The target is a bacterial protein of the RidA family. Its binding site is formed mostly by loops, with a helical stretch and a strand residue alongside, and the binder is a 126-residue nanobody.

Target sequence: MNIERFHQNKNMSKYVIHDKTVYMSGQVAMDPSGSFEEQLHQILNQIDVQFQEIGIDRSHILRAMIWIDDYQKWPALNEIWNAWIPADNKPARSCVESKLAFPQYQVEVEITAAL

Starting nanobody: QVQLVESGGGLVQPGGSLRLSCAASGFPEGEFGDYAMGWFRQAPGQGLEAVAAIDNDGFLTYYADSVKGRFTISRDNSKNTLYLQMNSLRAEDTAVYYCAATDIDFTPDSSLYQYWGQGTLVTVSS

Predicted starting complex, target first:
Amino acid sequence: MNIERFHQNKNMSKYVIHDKTVYMSGQVAMDPSGSFEEQLHQILNQIDVQFQEIGIDRSHILRAMIWIDDYQKWPALNEIWNAWIPADNKPARSCVESKLAFPQYQVEVEITAAL
Amino acid sequence: QVQLVESGGGLVQPGGSLRLSCAASGFPEGEFGDYAMGWFRQAPGQGLEAVAAIDNDGFLTYYADSVKGRFTISRDNSKNTLYLQMNSLRAEDTAVYYCAATDIDFTPDSSLYQYWGQGTLVTVSS
């Protein structure tokens, strides 16, 4: 049973595939200079780009872990998330308030998906 | 220590093209292919602006809105070289262009870059 690792650097892989499950690294916005909403839209687009490379779509998401820097942004998170996720294929989801690795990041999303 | 050496700058007319190169060497940990890279620019009297960034293996890229569709960032890890292809140049592209490296996975945020080149001047003028 093979473990496949993609887009590695010395610290990590962007995603790992094992036993028909995809484990993606936590995603933060490529350009974190904007609002929470701008950061989240970038993150969701980054996930879609990786899904296109893998050959899956949003209906394959099993679990999402979401960190936000301020709990008051939870309604904005849900509005954007619900427009992005398929209505009939909602994943298991956790959302927590936390400091992120750098102060400019307002949101981070970690996806586990099925092939 | 770390050297980032830009080349390919010069004078060009509006609508023209230039290709910038950045030769990298001397990283204290790992290889060139372990570092994310960026191009930044500073016009006279202006602050530093991110132009483009590329992750360590070229999978993800960033472009400022002002250059999208005209500029292309690329890298050749076997030659330890970063590139910026600049097409359809405009007068507002006139600036000193800097190559930069970071060991953070990917960012266009200049404050997170540890290593910087000396810059190469690009002048777009008739």

The site includes the target's H7 to K14, its loop residues M30 to P32, F102, Q104 and Y105, and its helix residues Q46, V49, Q50 and E53. Numbering runs sequentially along each chain and follows no antibody scheme. Every structure and effect on binding here is computed, not measured.

The first candidate carries D34→E in CDR1, where the aspartate rests against target K10. As a result, predicted affinity holds about level, and the starting design stays. The longer glutamate reaches target N9 as well as K10, but binder E29 loses its salt bridge to K10, so gain and loss may cancel.

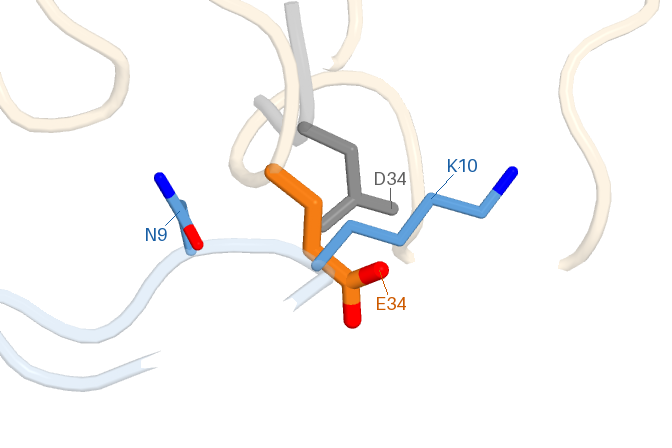
D34→E beside target N9 and K10, with the old side chain gray, the new one orange and target residues blue. Only one of the repeated predictions is pictured each time, with dashes for its possible hydrogen bonds; the discussion ignores those that don't recur across predictions.

The next candidate combines D34→E, D55→G and D109→I. These aspartates respectively touch target K10, form a salt bridge with target K14 and hydrogen-bond to target Q104. The set roughly matches the starting design in the prediction and is not kept. G55 has no steady contact, while I109 lies against target P32, Q104 and Y105. New packing may offset losses at target K14, although the separate effects are unknown.

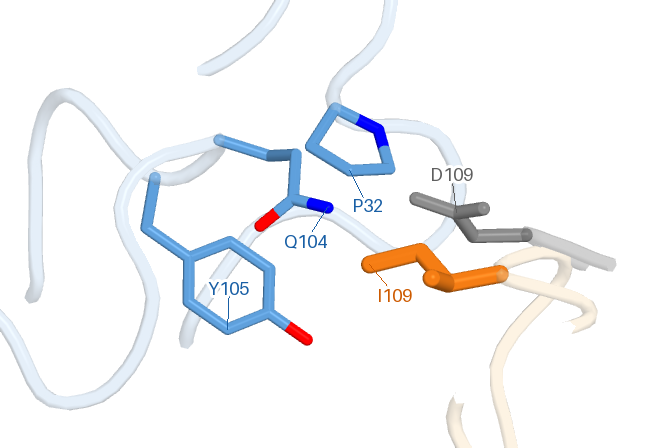
D109→I with target P32, Q104 and Y105.

In CDR2, N56→G replaces an asparagine that hydrogen-bonds to the backbone of target Q8 and leans on N9. Should it be made, recognition of the target is expected to deteriorate, so N56 stays. No reliable bound arrangement emerges for this candidate. Glycine probably gives up an anchor while also loosening the loop.

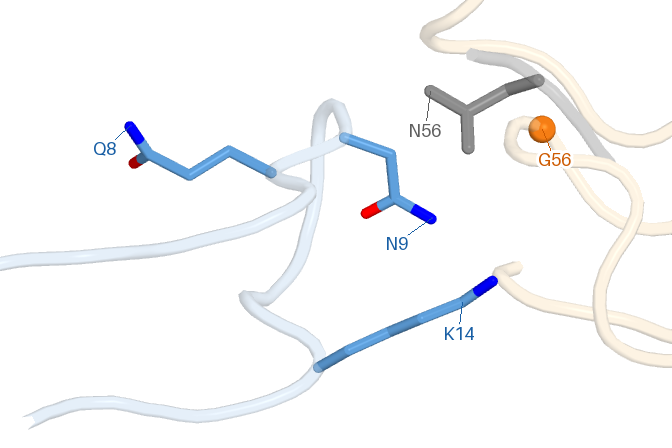
N56→G with target Q8, N9 and K14.

Next door, D57→Y changes an aspartate that touches and hydrogen-bonds to target H7. This variant is modelled to bind worse and is set aside. Its placement is too uncertain for new contacts to be described, but a bulky ring may be a poor substitute for a short polar partner of the histidine.

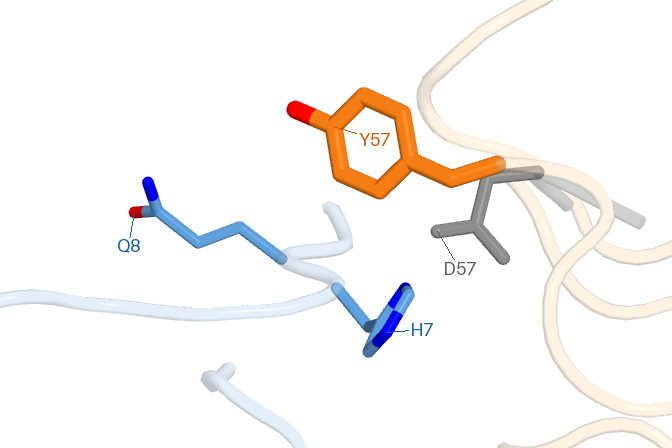
D57→Y with target H7 and Q8.

In CDR3, D109→G removes the side chain that hydrogen-bonds to target Q104. Predicted affinity increases greatly, making this the best design so far. The glycine only grazes target P32, but contacts shift elsewhere: binder L60 meets target V49, binder Y62 meets target Q42, and binder F106 moves from target M30 to M12. With the surrounding residues as they stand, glycine may let the nanobody settle differently, a benefit its own contacts would not reveal.

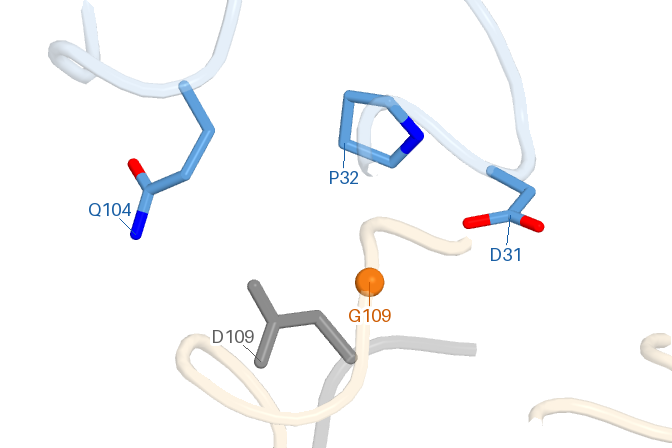
D109→G with target D31, P32 and Q104.

On that background come N56→S and P108→A. The asparagine holds the backbone of target Q8, and the proline now lies against target Y105. As a result of the pair, computed affinity decreases, and neither is kept. A108 gains a backbone hydrogen bond with target M30, but S56 merely brushes target N9. Losing the bond to Q8 is a plausible cause, in line with N56→G, though losing proline's rigidity could also matter.

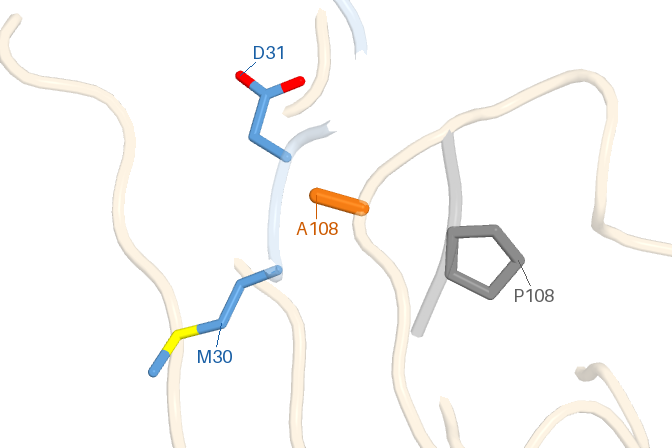
P108→A with target M30 and D31, the old binder laid onto the new pose.

Y62→E replaces a CDR2 tyrosine that contacts target M30, D31 and Q42 and hydrogen-bonds to D31. The candidate is predicted to about match the best design so far, which remains unchanged. Glutamate still reaches target M30 and Q42, suggesting that neither the ring nor its hydrogen bond is essential here.

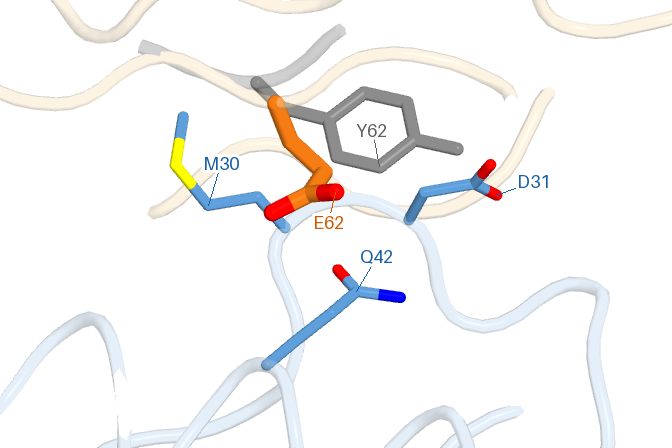
Y62→E with target M30, D31 and Q42.

D34→N exchanges the aspartate lying against target K10 for a neutral residue of similar shape. With this substitution, recognition is expected to improve, and N34 joins G109 in the best design so far. The asparagine keeps the contact and adds a hydrogen bond to the backbone of K10. Its amide can donate such a bond, as a carboxylate cannot, which may explain why glutamate brought no benefit.

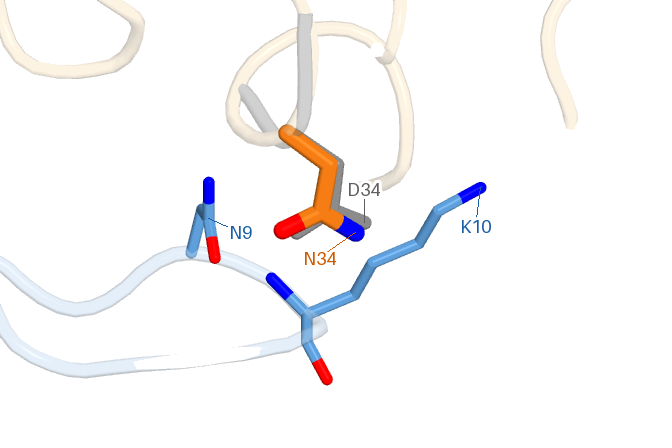
D34→N with target N9 and K10.

G109→D returns aspartate to a position where glycine only skims target P32 and Q104. This variant is modelled to bind far worse, so G109 stays. The hydrogen bond to target Q104 reappears and binder F106 again touches target M30, while binder N34 loses its bond to target K10 and binder D105 its bond to target N11. In this setting, one local bond seems to come at the cost of a better overall fit.

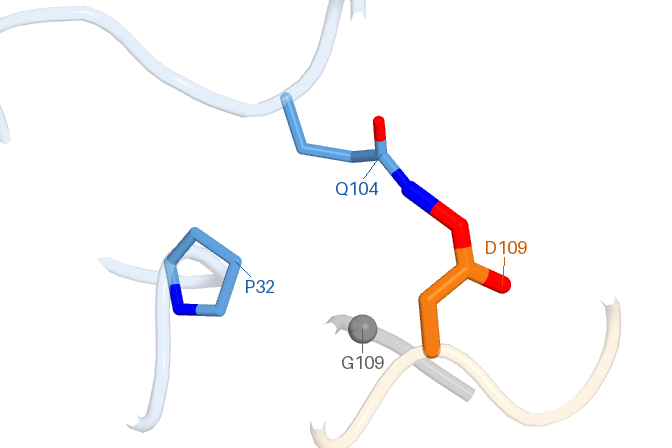
G109→D with target P32 and Q104.

Another candidate joins N34→L, F106→V and G109→D. Beforehand, the asparagine bonds to the backbone of target K10, the phenylalanine sits against target M12 and V28, and the glycine lightly meets target P32 and Q104. Predicted affinity increases, and all three substitutions are carried forward.

L34 lies along target N9 and K10 and makes a backbone-to-backbone hydrogen bond with K10, while binder E31 and Y35 also engage that lysine. V106 rests on target M30, and D109 touches target P32 and bonds to Q104. The aspartate that was so costly alone is thus acceptable in new company. Perhaps the smaller valine suits the loop arrangement that aspartate favors, but its effect cannot be separated from the leucine's.

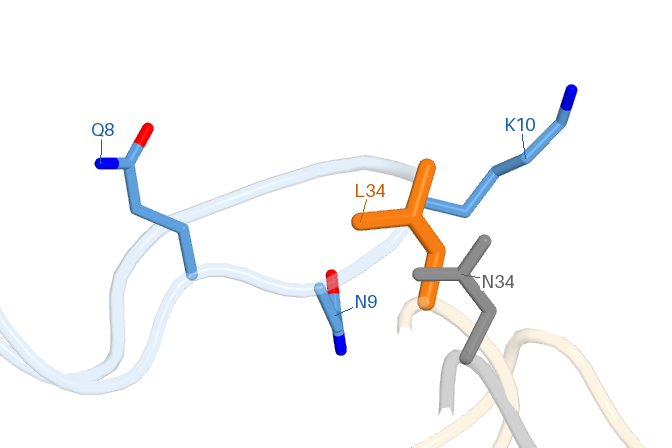
N34→L with target Q8, N9 and K10.

D57→L puts a hydrophobic side chain in place of the aspartate bonded to target H7. As a result, predicted affinity decreases, and D57 is retained. Leucine hardly reaches the histidine, binder D55 loses its salt bridge to target K14, and binder F59 loses contact with target K14 and Q50. Together with the tyrosine variant, this suggests that the polar link to H7 helps position CDR2.

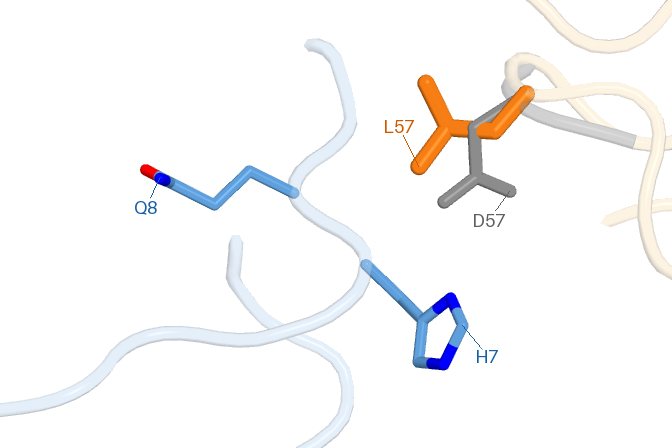
D57→L with target H7 and Q8.

L60→M and D105→Y are tried together. The leucine touches target M30, while the aspartate hydrogen-bonds to target N9 and forms a salt bridge with K14. The pair is computed to outperform the best design so far and takes its place.

M60 keeps target M30 and extends to Q46. The binder's new Y105 nestles against target N9, M12 and K14 and hydrogen-bonds to the backbone of H7, M12 and K14. A large ring with a polar tip can both fill space and satisfy backbone groups, which may outweigh the lost salt bridge, though methionine could share the credit.

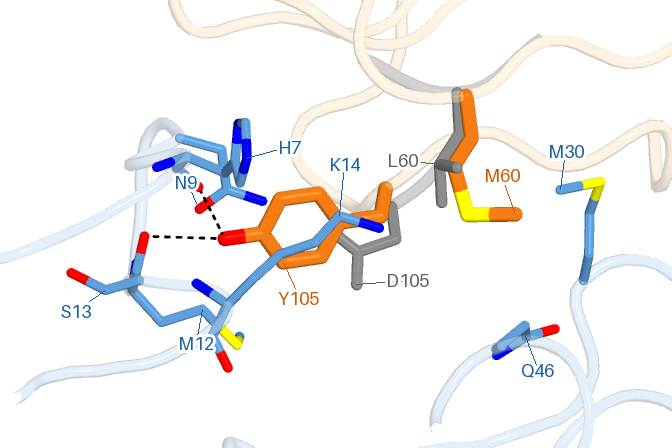
D105→Y and L60→M with target H7, N9, M12, K14, M30 and Q46.

D55→H replaces the aspartate paired with target K14. Should it be made, recognition is expected to deteriorate sharply, so D55 stays. Histidine makes only glancing contact with target H7 and K14, and the salt bridge is gone. Charge may not be the whole explanation, since glycine was tolerated here in an earlier combination. Histidine's bulk may fit poorly, or D55 may matter more now that binder position 105 is no longer acidic.

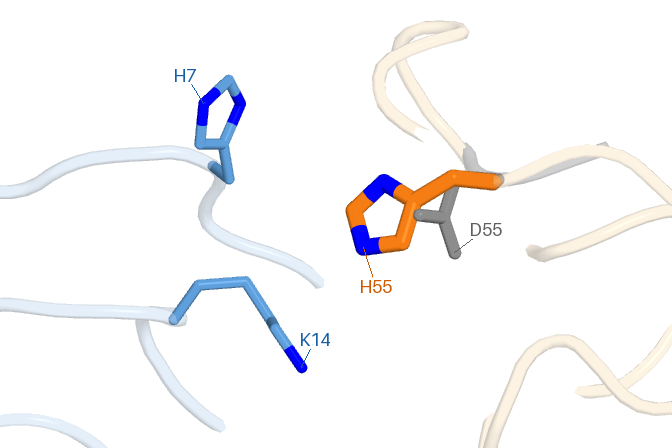
D55→H with target H7 and K14.

F59→L and Y105→L exchange two binder aromatics for leucine. F59 lies against target H7, K14, Q50 and E53, and Y105 bonds to the target backbone at H7, M12 and K14. This variant is modelled to bind far worse and is dropped. L59 scarcely meets target H7, and L105 loses those bonds, only brushing target V28 to M30 and the target's own Y105. Hydrophobic character alone seems insufficient, although the loss cannot be divided between the two positions.

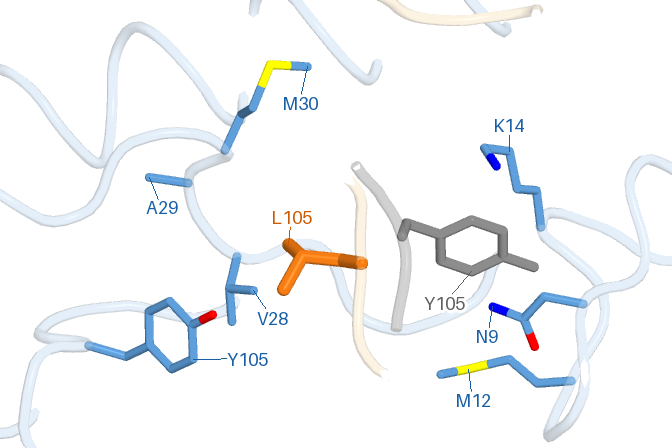
Binder Y105→L with target N9, M12, K14, V28 to M30 and Y105.

L34→D, V106→Y and P108→A alter the leucine beside target N9 and K10, the valine on target M30, and the proline on target M30 and D31. Predicted affinity decreases, and the set is not kept. D34 bonds to the backbone of target K10, Y106 still touches target M30, and A108 bonds to that methionine's backbone. Binder E31 and Y35 lose their contacts with K10, though binder D103 gains a salt bridge to it. These mixed changes point to no single cause.

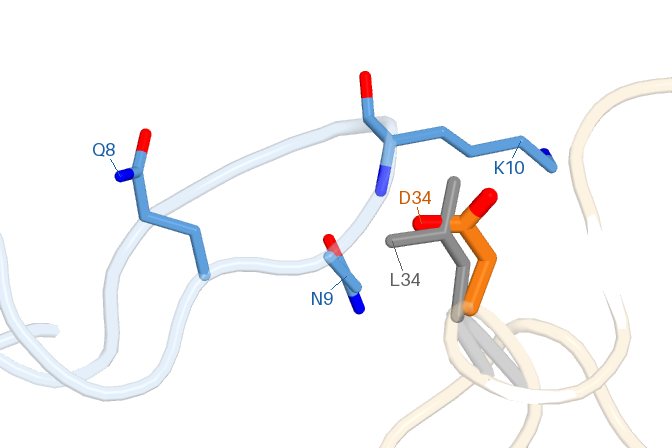
L34→D with target Q8, N9 and K10.

The best design overall is the one formed by adding L60→M and D105→Y. It also differs from the start by D34→L and F106→V, with position 109 back at aspartate. Its interface is modelled with confidence, and it is predicted to bind far better than the starting nanobody.

Final sequence: QVQLVESGGGLVQPGGSLRLSCAASGFPEGEFGLYAMGWFRQAPGQGLEAVAAIDNDGFMTYYADSVKGRFTISRDNSKNTLYLQMNSLRAEDTAVYYCAATDIYVTPDSSLYQYWGQGTLVTVSS

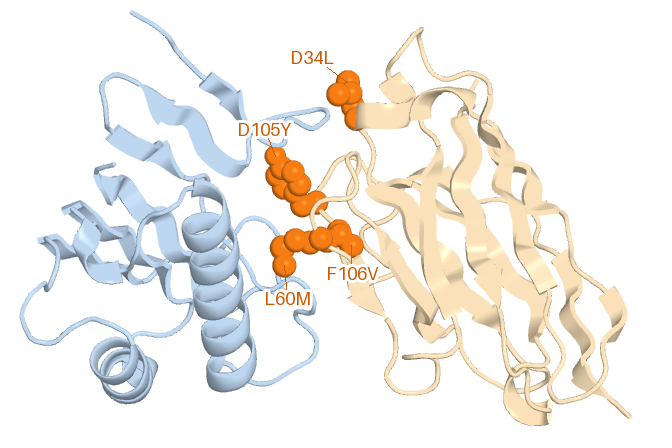
The final complex, with the target pale blue, the binder pale orange and the side chains that differ from the start as orange spheres.

The predictions favor a binder that grips the target's H7 to K14 stretch with all three CDRs. In CDR2, that means an acidic D55 for target K14, an amide at N56 for the backbone of target Q8, a short polar D57 for target H7, and an aromatic F59 reaching across to the helix. Binder position 34 fares best with a neutral residue against target K10, and position 105 with a tyrosine that bonds to the target backbone. Binder M60, V106 and P108 supply nonpolar contact with target M30, while position 62 tolerates glutamate. The support for binder L34, F59, M60, Y105, V106 and P108 comes only from combined substitutions.

The predictions disfavor shortening binder N56, putting a hydrophobic or aromatic residue at 57, placing histidine at 55, and reducing both aromatics at 59 and 105 to leucine. Position 109 is best chosen together with its partners: glycine is strongly favored alongside F106, whereas aspartate is accommodated alongside L34 and V106.